Interviewer: What does the binder cover on this target?

Designer: The target is bacterial ribonuclease Z, and the binder is a nanobody. The covered patch is mixed: a helix offering small and greasy side chains and an arginine, two neighboring arginines beside it, and a loop with paired prolines. Glutamates at the edges add negative charge. Structures here are models, and every verdict on binding comes from a computed score for the interface, not from an experiment.

Interviewer: These are the starting sequences, each numbered straight along the chain as shown, so the nanobody numbers follow no antibody scheme.
Target, ribonuclease Z: MQVHFIGSGDAFGSGGRFNTCFHLSGREANFLIDCGASSLIALRQQQIDLNAIQSILVTHFHADHFGGLPFFMLDAQFHSRRTAPLTVAGPAGIEDRYRQLTELMFPGSSATTPRFPLHFIELVAGAGQQVGALEVDAFEVNHGNAGGPFHGYRVTVEGRTIAYTGDTEWTDSLVDLARDTDLFIAEAYFHEKRVKLHLDHASLTANLGRLEARRIVLTHMSPDMIGRPLAPPFEAARDGLRIAL
Starting nanobody, the first parent: QVQLVESGGGSVQAGGSLRLSCAASGRTFSDYIYAWFRQAPGKERENVAVISPDGDDTYYAESVKGRFTISRDNAKNTVYLQMNSLKPEDTAVYYCAALEIRKDGDQYYILGFYWGQGTQVTVSS

Here is the predicted structure of the unmutated complex.
Amino acid sequence: MQVHFIGSGDAFGSGGRFNTCFHLSGREANFLIDCGASSLIALRQQQIDLNAIQSILVTHFHADHFGGLPFFMLDAQFHSRRTAPLTVAGPAGIEDRYRQLTELMFPGSSATTPRFPLHFIELVAGAGQQVGALEVDAFEVNHGNAGGPFHGYRVTVEGRTIAYTGDTEWTDSLVDLARDTDLFIAEAYFHEKRVKLHLDHASLTANLGRLEARRIVLTHMSPDMIGRPLAPPFEAARDGLRIAL
Amino acid sequence: QVQLVESGGGSVQAGGSLRLSCAASGRTFSDYIYAWFRQAPGKERENVAVISPDGDDTYYAESVKGRFTISRDNAKNTVYLQMNSLKPEDTAVYYCAALEIRKDGDQYYILGFYWGQGTQVTVSS
């Protein structure tokens, strides 16, 4: 399994980083976790074969996590001329939210029949949900009340387990999310400052003994966080980072 | 498995100094990241300082920067926390922690976490 950080940034372009998008690939698996507003540009820059992506997991309905879907689909329809099936999985309402977003950004697009099979799966908080070859455990996280439901994901595929917090303040469900993972990807928006609805490096460090993951990579950083020293064993994400599992 | 034993705790007046020690026994000392944590009554446990296996990289919480120093002596299998300019808000139980790692280049693979039993530090005004 390879985990490729296509975009490691926040909603504001901090550090010139692209919006959240993780590309995960193995012998058979090929999927994204999130597809933010700038993610298609970043995927092109990394020369990712877009038609080989089988599924996209969406954590929540904020533009820096799902706002790239209209661009991804427009490319698939008219530029890359996709024929392979695609599954988009996310919180309750994923299909309706996508269709509203696409129609708003590209008027008339909702009347277009995709040239490829397009499927939607609603993920609910709970274990053992299937998205193709993926076993997905969805965790409810705390990111407010607009643009939800808000999910963290634990994905088991090809003998590896990868978890991503999504956007959230510290919540004890993150302990279960991280447990026995090969890779735990966590938001660390500020270095020491605690703000409502976002994780910070200090909160993660204080809970380090409860995060039972083999590797911990921090992402979604504000300007305060970018380039700051990390407590070992934390690693900093960056655009283009590749992790072999 | 590693065993961790803290010592050097006690009572001190504000402005004073204490040196905590953490004796590690078991596996090779150099295969571990060491850290100090503390927990005040009614508060969550917080990280104080972290030191890399070779001792070249250290991290300090902002509340203790410039006052506390973490160090390690690989020959004695011991980790230290030198605490200077102590304040009443430094009063807590202090815990030594060891993170067993495997290093691959600049990256750490975490294999296990181990905790000491803690030592009390009390700073009176």

Interviewer: The first step makes two swaps, Tyr59 to Ile and Leu111 to Asn. What do the old residues do?

Designer: Tyr59, in CDR2, hydrogen-bonds to the target's Glu192 and packs against His201, Thr205 and Ala231. Leu111, in CDR3, has no steady target contact. The double variant is a far poorer predicted binder, so the parent stays. The model no longer settles on a placement, so there are no new contacts to trust. Isoleucine cannot make tyrosine's side-chain hydrogen bond, which may be part of the loss, but Asn111 came along too.

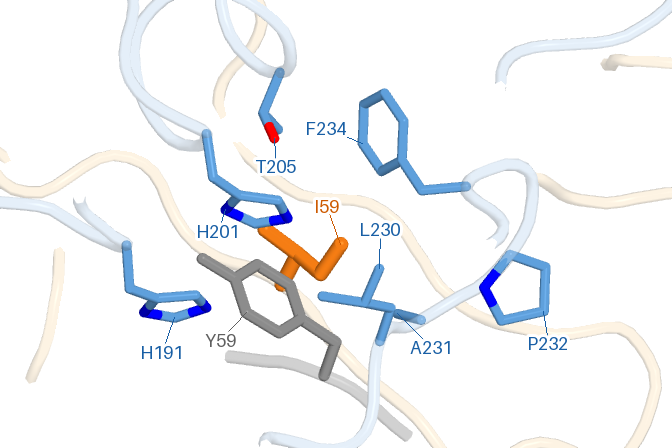
Tyr59 to Ile, with target residues Glu-side neighbors His201, Thr205 and Ala231 among those drawn; old side chain gray, new one orange, target blue. In every panel, a dashed line is a polar contact in that particular model; only those that persist from model to model count as bonds in the text.

Interviewer: Next, Arg102 to Gly and Leu111 to Phe, both in CDR3.

Designer: Neither old residue holds the target steadily. Even so, predicted binding is far weaker, and the parent is kept. Again the modeled complex is too uncertain to read. The contacts don't explain this one, and the two swaps can't be separated.

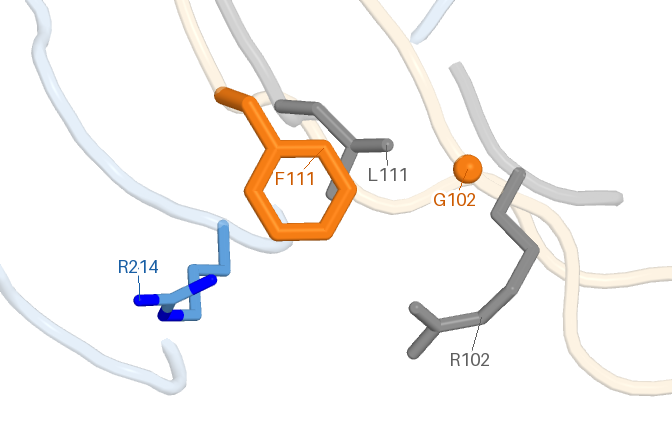
Arg102 to Gly and Leu111 to Phe, near the target's Arg214.

Interviewer: Then Ile33 to Met in CDR1, with Tyr59 to Ser.

Designer: Ile33 packs on the target's Pro232 and Pro233, and Tyr59 has the contacts already described. This pair is expected to reduce affinity greatly, and it is dropped. No dependable arrangement emerges. Serine is much smaller than tyrosine and probably leaves space against His201 and Thr205, though the methionine may share the blame.

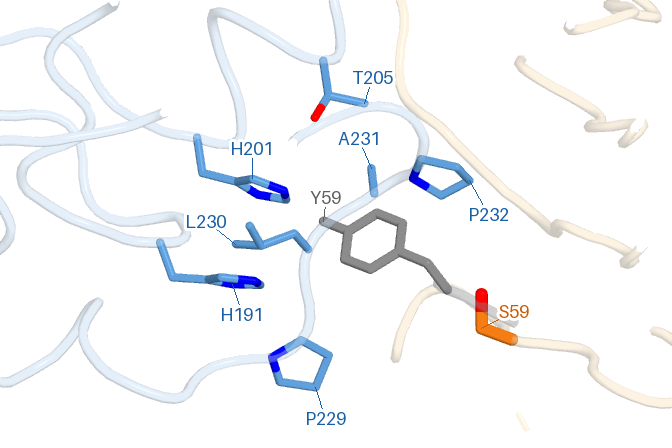
Tyr59 to Ser, with target residues His201, Thr205 and Ala231 among those drawn.

Interviewer: The fourth step swaps Asp106 to Asn and Tyr109 to Arg in CDR3.

Designer: Asp106 has no steady contact. Tyr109 hydrogen-bonds to the target's Arg215 and packs on it. Predicted affinity is about level with the parent's, which remains in place. Asn106 still makes no steady contact, and Arg109 only grazes Arg214. An arginine facing arginines should gain little from charge, yet the pair as a whole costs nothing noticeable.

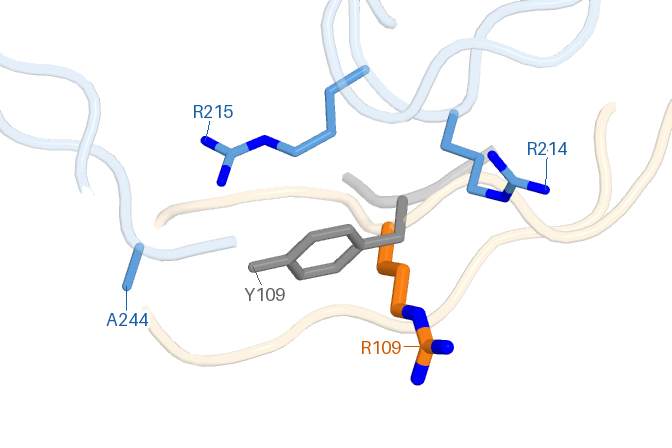
Tyr109 to Arg, beside the target's Arg214 and Arg215.

Interviewer: Now Gln107 to Tyr and Phe113 to Gln.

Designer: Gln107 hydrogen-bonds to Arg215 and packs on Arg215 and Glu235. Phe113, at the far end of CDR3, packs on the target's Leu208 and Gly209. The variant is a poorer predicted binder, and neither swap is carried forward. Tyr107 keeps its packing and adds Leu241, while Gln113 makes only light contact with Gly209 and Leu211. Nearby, Ile110 loses Ile216. A polar glutamine is probably a weak match for the greasy Leu208, but the test doesn't isolate it.

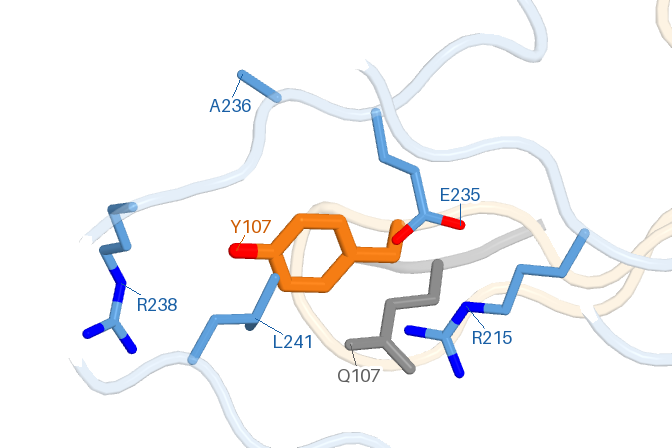
Gln107 to Tyr, with target residues Arg215, Glu235 and Leu241 among those drawn.

Interviewer: Next come Arg102 to Glu and Ile110 to Trp.

Designer: Arg102 is still without a steady contact. Ile110 shares a backbone-to-backbone hydrogen bond with the target's Arg214 and packs on Arg214, Ile216 and Pro233. Here predicted binding is much weaker, and the parent stands. The model gives no placement worth interpreting. Tryptophan may simply be too big for the space isoleucine fills, although the charge reversal at 102 happened at the same time.

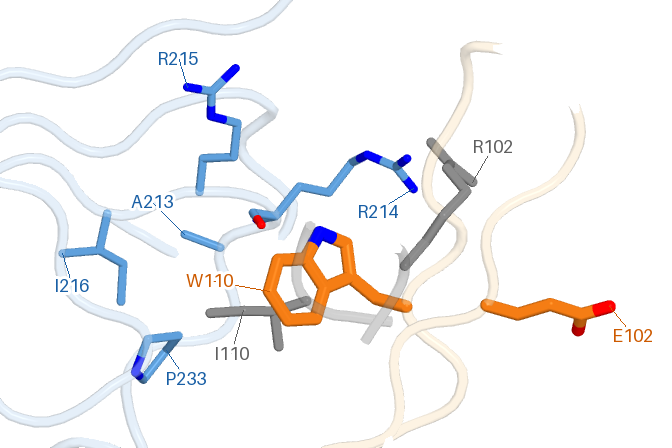
Ile110 to Trp and Arg102 to Glu, laid onto the earlier design's pose, near the target's Arg214, Ile216 and Pro233.

Interviewer: What about Arg102 to Asp with Leu111 to Lys?

Designer: These are two positions with no steady contact to lose. The prediction hardly moves, and the parent is retained. Asp102 and Lys111 don't hold the target either, which fits the flat result. It also suggests that position 102 doesn't strictly need a positive charge.

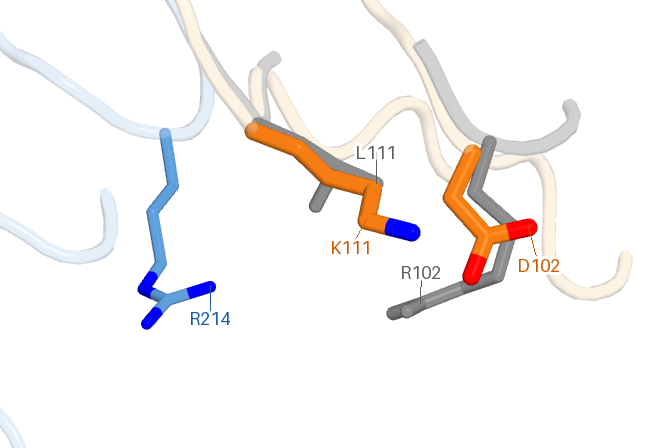
Arg102 to Asp and Leu111 to Lys, near the target's Arg214.

Interviewer: The eighth step brings back Asp106 to Asn, now with Phe113 to Trp.

Designer: Asp106 has no steady contact, and Phe113 lies on Leu208 and Gly209. This is a far better predicted binder, and both swaps enter the new parent. Trp113 keeps the same two partners, and Asn106 lightly touches Glu235. Around them, Glu44 of the framework packs on the target's Arg210 and forms a salt bridge with it, and Phe37 moves from Ala206 to Gly209. Glu62 loses its packing on Glu192. The larger aromatic surface of tryptophan is a likely contributor, but Asn106 can't be excluded.

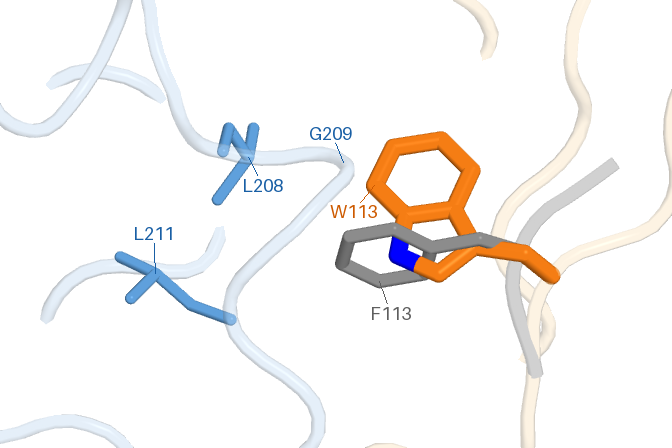
Phe113 to Trp, against the target's Leu208, Gly209 and Leu211.

Interviewer: From that parent, Tyr108 to Gly and Tyr109 to Arg.

Designer: Tyr108 packs on Pro233, and its backbone hydrogen-bonds to Glu235. Tyr109 is on Arg215, as before. The double swap is expected to reduce affinity, so the parent holds. Gly108 only brushes Arg215 and Glu235, and Arg109 packs on Arg214 with like charges close together. Glycine has no side chain to cover the proline, which probably matters, and the charge clash may add to it.

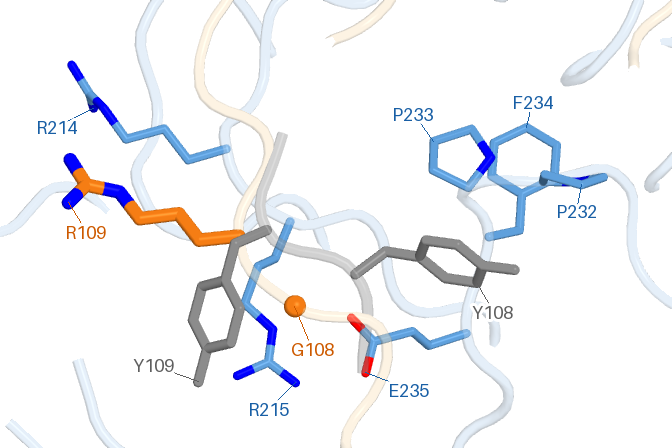
Tyr108 to Gly and Tyr109 to Arg, near the target's Arg214, Arg215, Pro233 and Glu235.

Interviewer: Now Ser52 to Arg in CDR2, with Tyr108 to Phe.

Designer: Ser52 just touches Pro232, while Tyr108 has the proline contact and backbone bond. The result is a poorer predicted binder, and the parent is unchanged. That comes despite visible gains: Arg52 packs on Ala231 and Pro232 and its side chain hydrogen-bonds to Pro232's backbone, while Phe108 covers both prolines and Glu235 and keeps the backbone bond. Elsewhere, Ile33 loses Pro233 and Val50 loses Pro232. Those losses may outweigh the gains.

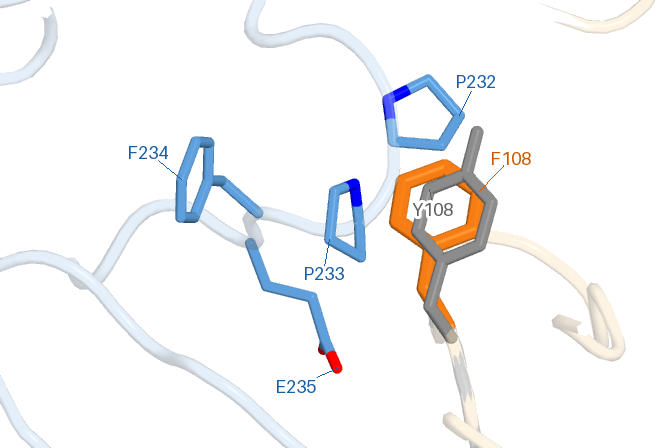
Tyr108 to Phe, against the target's Pro232, Pro233 and Glu235.

Interviewer: Next, Asp57 to Glu in CDR2 and Ile101 to Val in CDR3.

Designer: Neither old residue has a steady contact. Predicted binding is stronger, and Glu57 and Val101 both join the parent. Glu57 now lightly touches Pro232, Val101 still touches nothing steadily, and Tyr108 adds packing on Pro232. Glutamate keeps aspartate's charge on a longer side chain, and that extra reach may help.

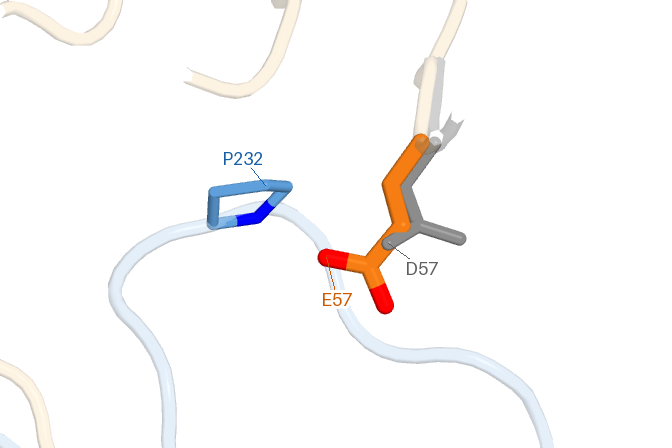
Asp57 to Glu, beside the target's Pro232.

Interviewer: Then Val50 to Tyr and Tyr109 to Gly.

Designer: Val50, in CDR2, packs on Pro232, and Tyr109 packs on Arg214 and Arg215. Predicted affinity drops sharply, and the parent is kept. Tyr50 packs on Thr205 instead of Pro232, and Gly109 has only faint contact with the two arginines. Tyr59 gives up His201 for Ala206. The bulk of Tyr50 has probably disturbed its neighbors, but the loss of Tyr109's side chain is mixed in.

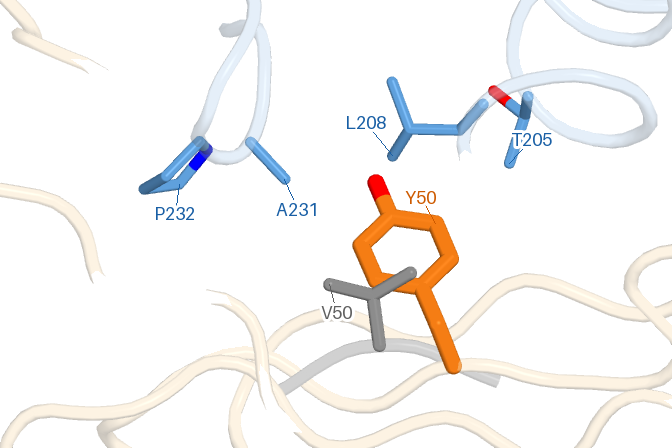
Val50 to Tyr, near the target's Thr205 and Pro232.

Interviewer: Leu99 to Gln and Tyr108 to Ser come next.

Designer: Leu99, in CDR3, packs on Pro233, and Tyr108 packs on both prolines. Together the swaps give a far poorer predicted binder, and they are discarded. The model loses any clear placement. Two polar side chains in place of greasy and aromatic ones are likely a poor match for prolines.

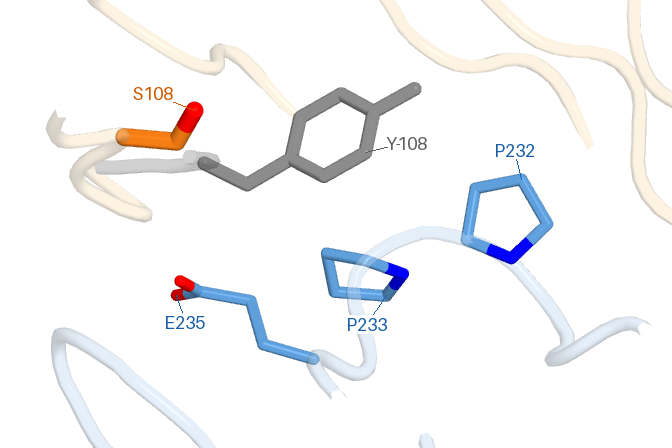
Tyr108 to Ser, near the target's Pro232, Pro233 and Glu235.

Interviewer: What about Val50 to Thr and Gln107 to Met?

Designer: Val50 packs on Pro232, and Gln107 on Arg215 and Glu235. Predicted binding is much weaker, so the parent remains. Yet Thr50 still packs on Pro232, and Met107 still packs on Arg215 and Glu235. The contacts leave the drop unexplained.

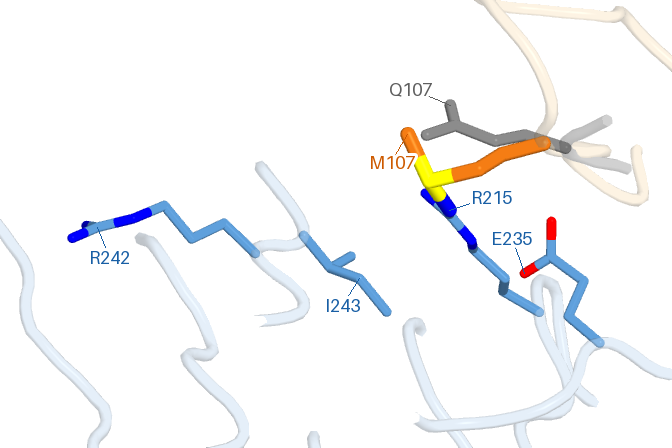
Gln107 to Met, near the target's Arg215 and Glu235.

Interviewer: Now Ser52 to Gly with Leu99 to Ile.

Designer: Ser52 grazes Pro232, and Leu99 packs on Pro233. The pair is expected to enhance affinity, and Gly52 and Ile99 become part of the parent. Their own contacts are modest: Gly52 still grazes Pro232, and Ile99 lightly touches Leu208 and Pro233. Glu57, however, now packs fully on Pro232, which may account for some of the gain.

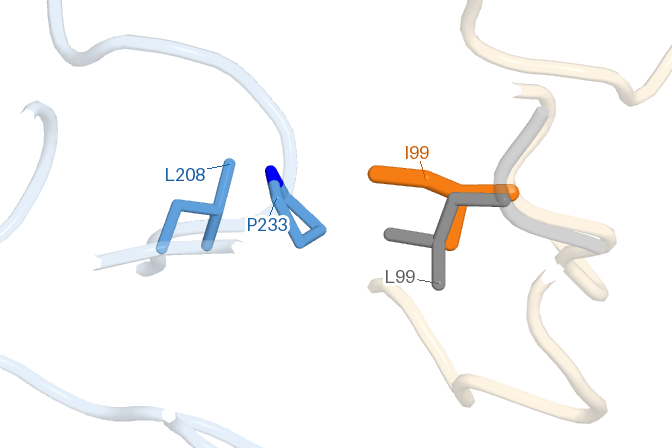
Leu99 to Ile, between the target's Leu208 and Pro233.

Interviewer: And Asp104 to Glu with Gln107 to Gly?

Designer: Asp104 has no steady contact, and Gln107 packs on Arg215 and Glu235. The outcome is a near tie, so the parent stays. Glu104 lightly touches Arg215 and Glu235, and Gly107 only Glu235. Tyr59 gains a hydrogen bond to Glu192, while Tyr108 loses Pro232 and its backbone bond, and Tyr109 loses its packing on Arg215. Gains and losses seem to cancel.

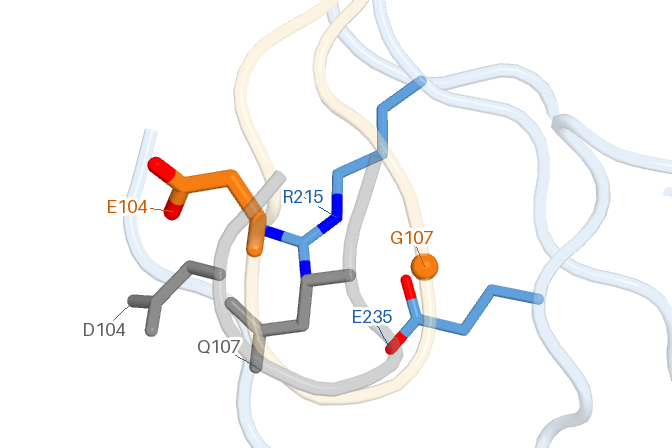
Gln107 to Gly and Asp104 to Glu, near the target's Arg215 and Glu235.

Interviewer: Which design ends up best?

Designer: The parent from the step with Gly52 and Ile99. It also carries Glu57, Val101, Asn106 and Trp113, and it is a far better predicted binder than the starting nanobody.
Final nanobody: QVQLVESGGGSVQAGGSLRLSCAASGRTFSDYIYAWFRQAPGKERENVAVIGPDGDETYYAESVKGRFTISRDNAKNTVYLQMNSLKPEDTAVYYCAAIEVRKDGNQYYILGWYWGQGTQVTVSS

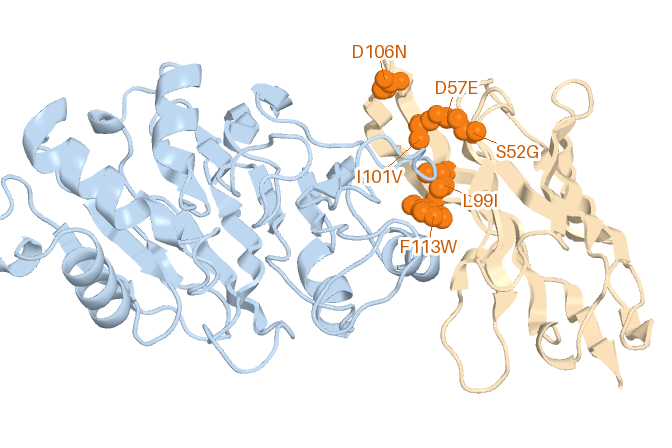
The whole final complex, target pale blue and nanobody pale orange, with the side chains that differ from the start as orange spheres.

Interviewer: So what does this target want from a binder?

Designer: The predictions favor a broad aromatic at 113, over Leu208 and Gly209: tryptophan came with the largest gain, glutamine with a loss. They favor tyrosine at 59, by His201 and Thr205, since isoleucine and serine both came with large losses. At 108, tyrosine suits the prolines; glycine, serine and even phenylalanine appeared in weaker pairs. Ile110 and Val50 look best left alone, and position 99 seems to want a greasy side chain.

Charge matters at the edges. Glu44 pairs with Arg210, and in the final model Lys65 pairs with Glu192. Glu57 adds reach to Pro232.

Some positions are more forgiving. Arginine at 109 and glycine at 107 each appeared in a neutral pair, though other pairs there lost ground. What to avoid is bulk at 50 or 110, polar side chains against Leu208 or the prolines, and the assumption that a residue without contacts is free to change: swaps at 102 and 111 were neutral once and costly in other pairs. Since every step changed two residues, these preferences remain provisional.